# Fitting a minibinder to an acidic face of lysozyme

This face of lysozyme sets many carboxylates beside a patch of aliphatic and aromatic side chains. The chemical problem is to cover the nonpolar surface while compensating any charged groups that lose their water. The candidate is a 66-residue minibinder with two helices. Every structure and binding effect here comes from a model that predicts and scores complexes, not from measurement.

Target sequence: MDEDNEAQLVVELRVDEGVRYTPYRDTKGFLTVGAGHNLDASPLPDGWTYPLTDDLVNVLLESDLQNVFDDLDNALPWWRGMDDVRQRVICNMCFNLGLTKLLGFRNTLTAMRQGRYADAATGMLASAWASQVGARAARLANMMKNGV

Starting binder: MIEFLFALKKNFVKFIDSILKNYSSYLTEEDKAFLKSLRRSVKKPIIKMQLILGVEEQRRYGGARR

Predicted structure:
């Protein structure tokens, strides 16, 4: 993913996850801070205190995104062959779901790989994930379908 | 230092991306693969340093709080 596309993904994830500068529990009970950073899975570096600065929220987000890119590179290496918009969609999904749950979207991922983006969008909307996240899934499915 | 690291990462990655976008016709596939690997190899350590040095920003920003 090029730098300008990653910057746009950062903007989108900050909106989709919300930004909090002190810890809170999300709807699933996970301790969370920044832009969707799961503290239970990934403790903060030694010596960090609250509230976080916005720069450090962005560093955490970038660090988490490198893990998403590594996961996608290993499991779905074709993902970088999609256009910028669809790259952002699959990264957003992986960030939200985790790699294991994303890999369960077998037919949807096959459709993405084959460039059948309308079918991929239909598969996204038919999922339990879409019911759980609502408008986020609708927006991401529209981006997958239309490439904008 | 931490501001410098933000700028260094951004500028280095943009430089490599500019080469890949604007000069692709001058590059073999091996050249492109090398540039992509180099970009990845530099970006990750800079993020790690930003995480390490974040404590310095937190201490300054928080004043006497620790």
């Amino acid at each position: 993913m090029d730098e300008d596309n990653e910057a746009q993904l950062v903007v989108e994830l900050r909106v989709d996850e919300g930004v909090r500068y002190t810890p809170y529990r999300d709807t699933k009970g996970f301790l969370t801070v920044g832009a969707g950073h799961n503290l239970d899975a990934s403790p903060l570096p030694d010596g960090w205190t609250y509230p976080l600065t916005d720069d450090l929220v962005n560093v955490l987000l970038e660090s988490d995104l490198q893990n998403v890119f590594d996961d996608l590179d290993n499991a779905l290496p074709w993902w970088r062959g999609m256009d910028d918009v669809r790259q952002r969609v699959i990264c957003n999904m992986c960030f939200n779901l985790g790699l294991t749950k994303l890999l369960g979207f077998r037919n949807t991922l096959t459709a993405m790989r084959q460039g059948r983006y309308a079918d991929a969008a239909t598969g996204m909307l038919a999922s339990a994930w879409a019911s759980q996240v609502g408008a986020r899934a609708a927006r991401l499915a529209n981006m997958m379908k239309n490439g904008v | 230092m931490i501001e410098f690291l933000f700028a260094l990462k951004k500028n280095f990655v943009k430089f490599i991306d500019s080469i890949l976008k604007n000069y692709s016709s001058y590059l073999t596939e091996e050249d492109k693969a090398f540039l992509k690997s180099l970009r990845r190899s530099v970006k990750k350590p800079i993020i790690k340093m930003q995480l390490i040095l974040g404590v310095e920003e937190q201490r300054r920003y928080g004043g006497a709080r620790r």

Initially, the binder's first helix meets target Asp2, Glu3, Asp55, Val59 and Glu62. Its second helix runs from target Glu6 and Asp70 toward Trp48. Each design edits the baseline, meaning the best binder so far.

## Ile47 to Arg, Leu51 to Tyr, Val55 to Tyr

This design is far inferior to the starting binder by the score. The original residues, all in the second helix, cover a strip including target Gly47, Trp48, Val59 and Ser63. Their bulkier, more polar replacements may fit poorly together, but the model finds no reliable pose to examine.

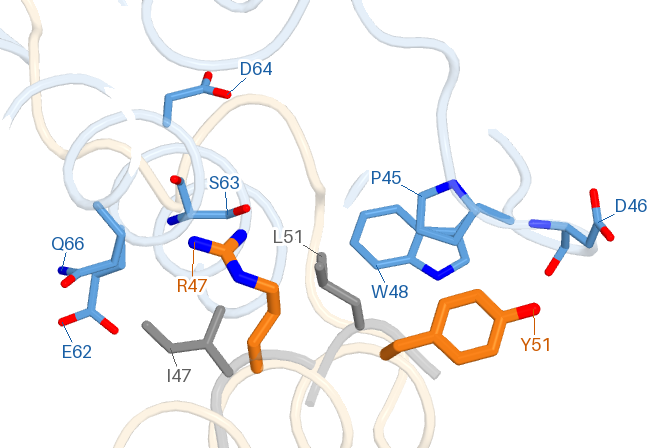
Ile47 to Arg and Leu51 to Tyr, overlaid on the baseline pose near target Trp48 and Ser63, with old side chains gray, new ones orange and target residues blue. Only one of the repeated predictions is pictured each time, with dashes for its possible hydrogen bonds; the description keeps to bonds found in a majority of the models.

## Lys10 to His, Lys14 to His, Leu51 to Phe

By the model, binding becomes less likely. Both lysines lie by target Glu3, while Leu51 meets target Pro45, Trp48 and Val59. Lost charge or crowding could be responsible, though the new placement is uncertain.

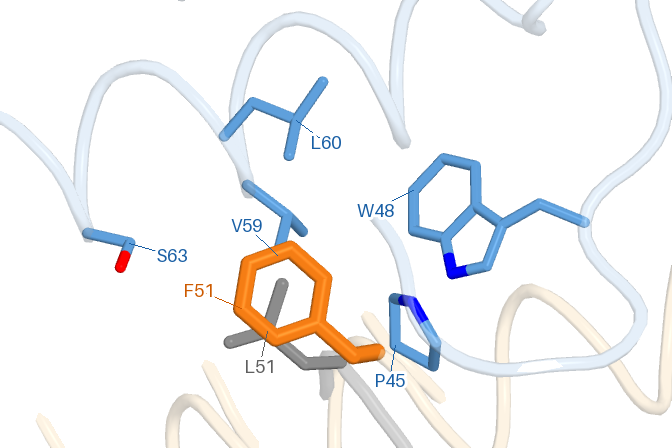
Leu51 to Phe, beside target Pro45, Trp48 and Val59.

## Lys14 to Tyr, Gly54 to Met, Val55 to Tyr

The result is superior by the score and becomes the baseline. Where glycine hardly reached the surface, Met54 lies against target Asp55, Leu56 and Val59. Tyr55 trades valine's contact with target Gly47 for Leu44, Pro45 and Trp48. This wider nonpolar coverage plausibly outweighs the losses, as position 14 leaves target Glu3 and Leu51 leaves target Trp48.

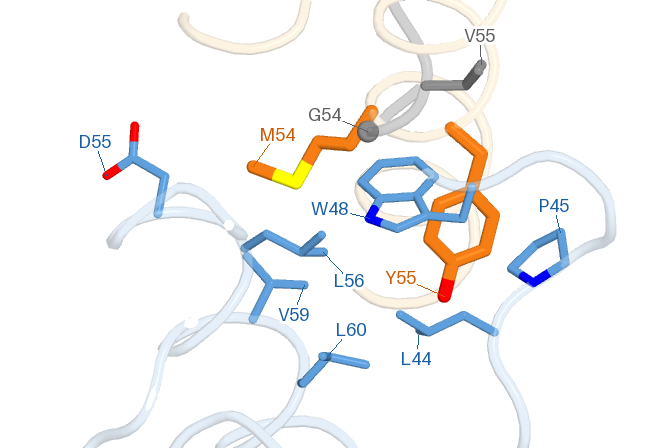
Val55 to Tyr and Gly54 to Met, with target Pro45, Trp48, Leu56 and Val59.

## Phe6 to Lys, Gln58 to Asn, Ala64 to Gly

These edits prove inferior by the score. Phe6 rests on target Asp55 and Val59, whereas Lys6 only grazes Asp55, and Gly64 loses a faint contact with target Gly47. Asn58 hydrogen-bonds to target Thr49 but lacks glutamine's contact with Trp48. The effects cannot be separated.

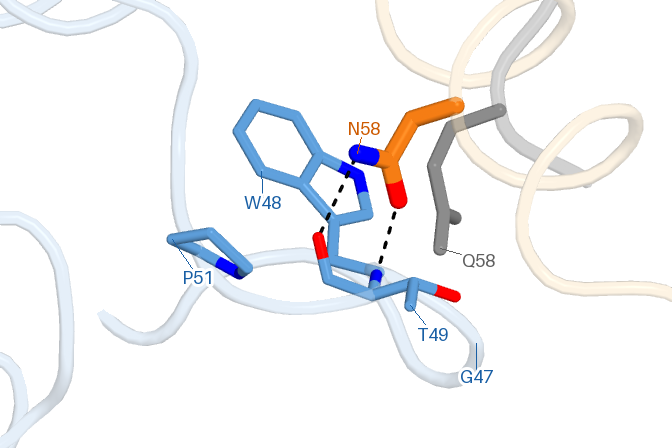
Gln58 to Asn, near target Trp48 and Thr49.

## Pro45 to Met, Ile52 to Pro, Gln58 to Asn

The model finds this design about as likely to bind as the baseline, which stays. Binder positions 45 and 52 have no lasting target contact before or after. Asn58, much like glutamine, touches target Trp48 and hydrogen-bonds to Thr49.

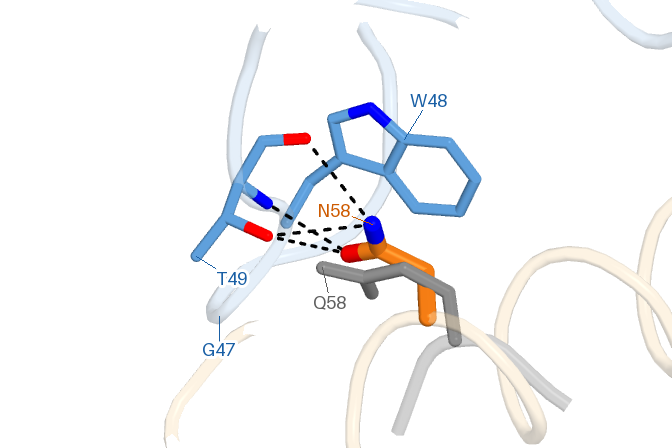
Gln58 to Asn, beside target Gly47, Trp48 and Thr49.

## Arg39 to Ile, Lys43 to Ser, Lys44 to Leu

Binding is far less likely, by the model, and no dependable pose emerges. In the baseline, Lys43 forms salt bridges with target Glu3, Glu6 and Glu62, and Lys44 with target Asp70. Removing three positive charges probably spoils the match to this acidic surface.

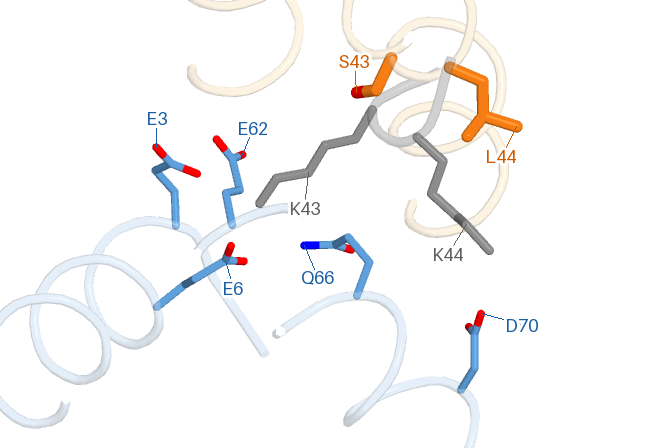
Lys44 to Leu and Lys43 to Ser, overlaid on the baseline pose near target Glu3, Glu6 and Asp70.

## Arg39 to Tyr, Arg40 to Asn, Gln58 to Trp

By the score, this combination is far inferior. It removes the side chains that pair with target Asp70 (Arg40) and hydrogen-bond to target Thr49 (Gln58). Either loss could matter, but the new complex is too uncertain to tell.

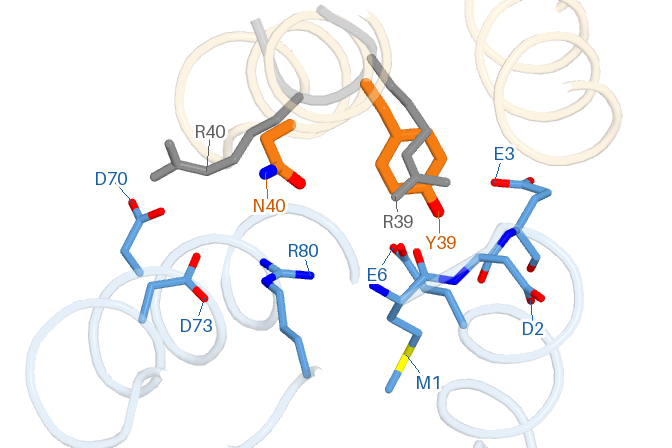
Arg40 to Asn and Arg39 to Tyr, overlaid on the baseline pose near target Asp2, Asp70 and Arg80.

## Val13 to Ala, Gln58 to Asn, Ala64 to Arg

This design is less likely to bind, by the model. Asn58 keeps a hydrogen bond to target Thr49, but Ala13 loses target Glu3 and Arg64 finds no steady partner. Binder Lys9 and Asp17 also lose polar links to the target, suggesting a less well seated first helix.

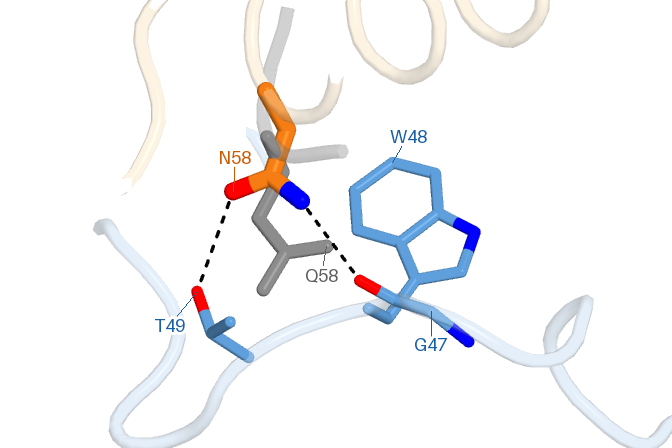
Gln58 to Asn, with target Gly47, Trp48 and Thr49.

## Phe6 to Lys, Val13 to Ala, Gln58 to Asn

Together these edits are superior by the score, and all carry forward. Lys6 replaces aromatic packing with a salt bridge to target Asp55, and Ala13 retains target Glu3. Asn58 sits against target Trp48 and Thr49, hydrogen-bonding to the latter's backbone. Binder Tyr14 also gains a hydrogen bond to target Asp4.

Each edit has already appeared in an inferior design. Both of those designs also replaced Ala64, so either that alanine or the particular combination may matter.

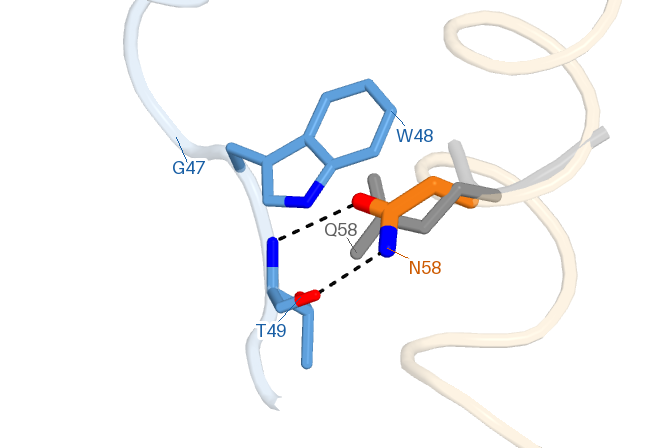
Gln58 to Asn, alongside target Gly47, Trp48 and Thr49.

## Arg40 to Trp, Lys43 to Ser, Met54 to Ile

The model rates this binder far less likely to bind and cannot place it reliably. Losing the bridges from Lys43 to target Glu3 and Glu6 is one plausible cause. Branched isoleucine may also suit target Leu56 and Val59 less well than flexible methionine.

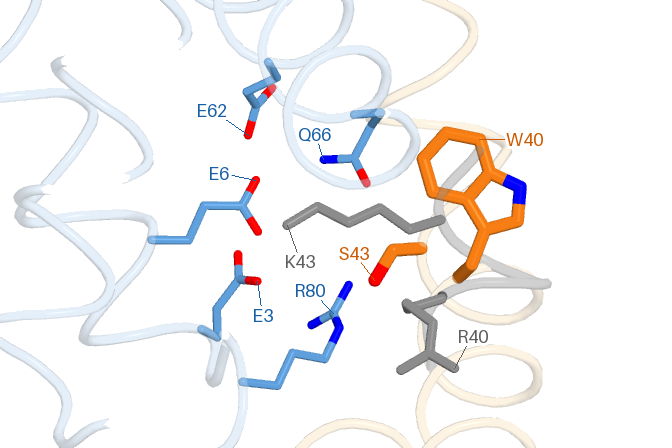
Lys43 to Ser and Arg40 to Trp, overlaid on the baseline pose near target Glu3, Glu6 and Arg80.

## Tyr14 to Ala, Arg40 to Lys, Tyr55 to Ala

The outcome is far inferior by the score, and the binder shifts position. Ala14 loses target Glu3 and Asp4, while Ala55 still touches target Pro45 and Trp48. Lys40 gains salt bridges to target Asp70 and Asp73, which apparently cannot make up for removing two aromatic rings.

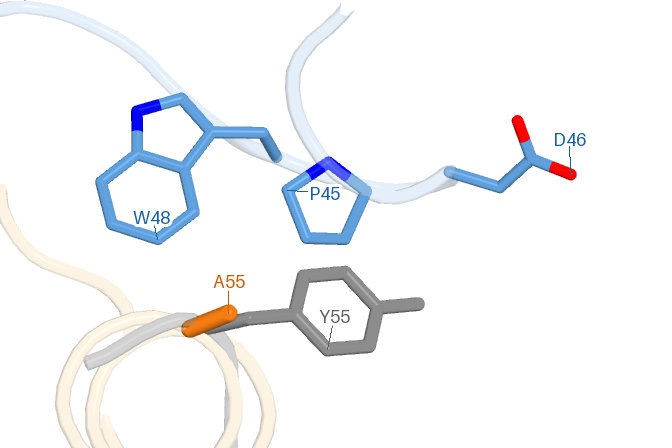
Tyr55 to Ala, near target Pro45, Asp46 and Trp48.

## Asp31 to Glu, Ser37 to Ala, Pro45 to Met

More likely to bind by the model, this design becomes the baseline. None of these positions steadily touches the target before or after, so their contacts do not explain the gain. All three new residues favor helices more than the old ones and may steady the second helix. Nearby, binder Arg39 exchanges a hydrogen bond to target Met1 for a salt bridge with target Glu3.

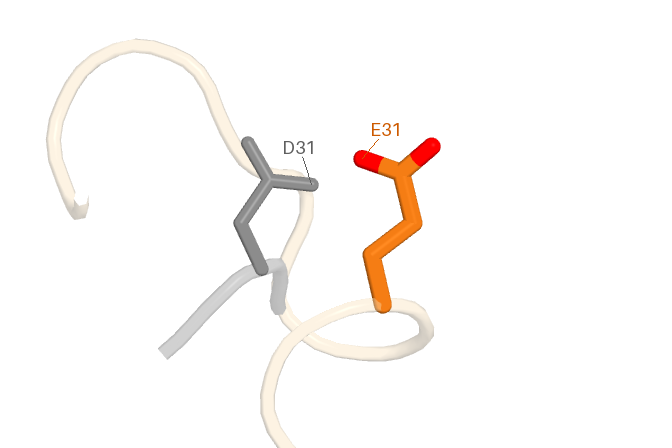
Asp31 to Glu, with no target residue near enough to draw.

## Tyr14 to Asn, Gln50 to Met, Arg66 to Tyr

The score marks this design as inferior. Met50 keeps glutamine's contact with target Val59, and binder position 66 stays unengaged. Asn14 loses tyrosine's hold on target Glu3 and Asp4, and binder Asp17 loses its contacts too, making the first helix the likelier cause.

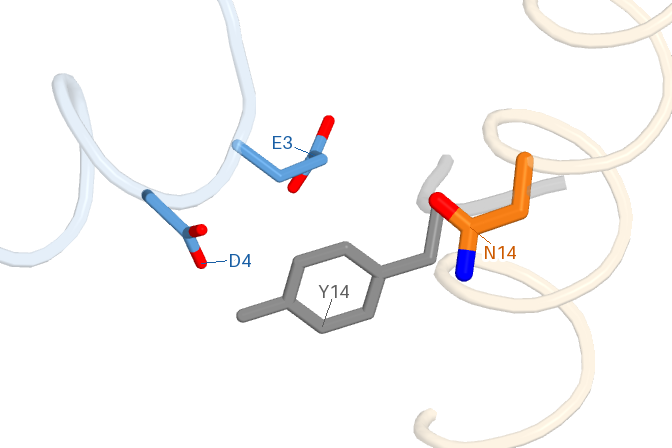
Tyr14 to Asn, beside target Glu3 and Asp4.

## Lys6 to Ile, Ala13 to Asn, Ser41 to Ala

Here the model makes binding far less likely. Ile6 cannot form the salt bridge to target Asp55. Asn13 still touches target Glu3, but neighboring Tyr14 loses its hydrogen bond to target Asp4. Both losses may contribute, while binder position 41 remains outside the interface.

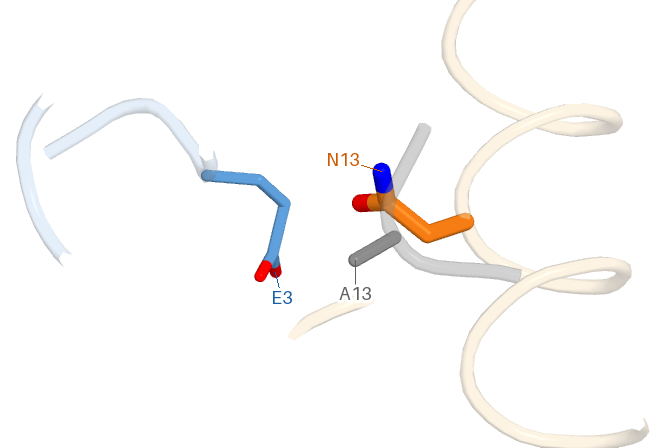
Ala13 to Asn, next to target Glu3.

## Lys9 to Asn, Arg39 to Lys, Leu51 to Pro

This set is far inferior by the score and yields no trustworthy pose. Asn9 lacks the charge that paired with target Glu62. Proline replaces the leucine resting on target Val59 and, having no backbone NH, may distort the second helix.

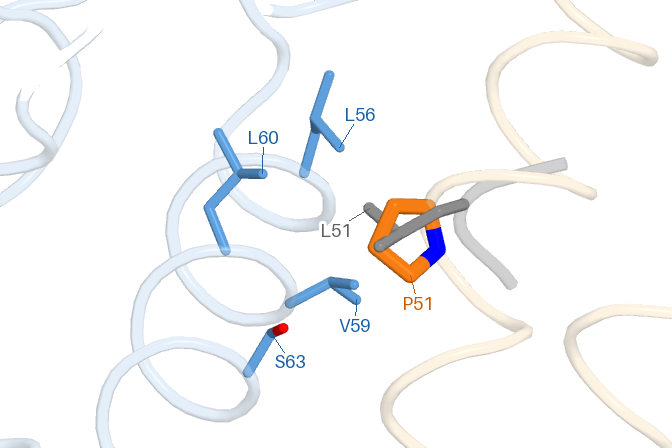
Leu51 to Pro, near target Leu56, Val59 and Leu60.

## Asp17 to Asn, Lys43 to Ala, Lys44 to Asn

By the model, this design is far less likely to bind, and its placement is unresolved. In the baseline, Asp17 hydrogen-bonds to the backbone of target Glu3, and the lysines pair with target Glu3, Glu6 and Asp70. Lost salt bridges are again a plausible explanation.

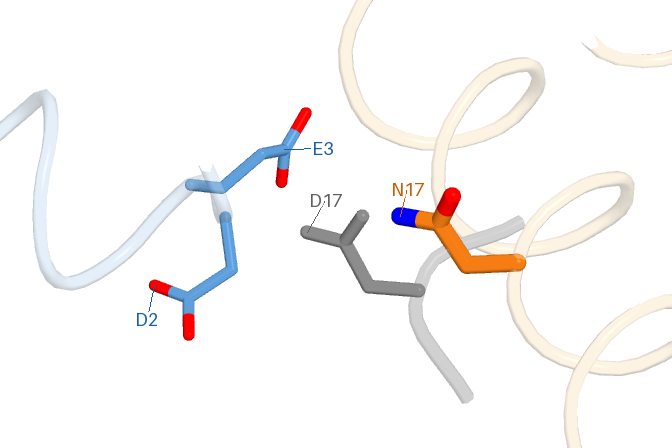
Asp17 to Asn, with target Asp2 and Glu3.

## What this surface asks of a binder

The best design, far superior to the start by the score, is the one completed by Asp31 to Glu, Ser37 to Ala and Pro45 to Met. It also inherits Lys6, Ala13, Tyr14, Met54, Tyr55 and Asn58, and its interface is predicted with confidence.

Final binder: MIEFLKALKKNFAYFIDSILKNYSSYLTEEEKAFLKALRRSVKKMIIKMQLILMYEENRRYGGARR

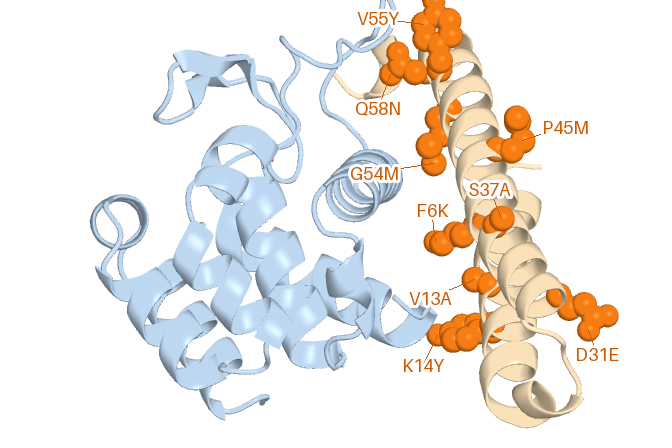
The final complex, with the target pale blue, the binder pale orange and side chains changed from the start as orange spheres.

The predictions favor positive side chains facing the target's acids: binder Lys6 at Asp55, Lys9 at Glu62, Arg39 at Glu3, Lys43 at Glu3 and Glu6, and Lys44 at Asp70. They also favor nonpolar bulk along the second helix, with Ile47 by target Ser63, Leu51 and Met54 over target Val59, and Tyr55 against target Pro45 and Trp48. Hydrogen bonds hold the edges, joining binder Tyr14, Asp17 and Asn58 to target Asp4, Glu3 and Thr49 respectively.

Because the edits come in groups, each residue's share is an inference. On that footing, the predictions favor helix-forming residues away from the interface. They disfavor neutralizing binder Lys43 and Lys44, shrinking Tyr14, or replacing Leu51 with an aromatic residue or proline.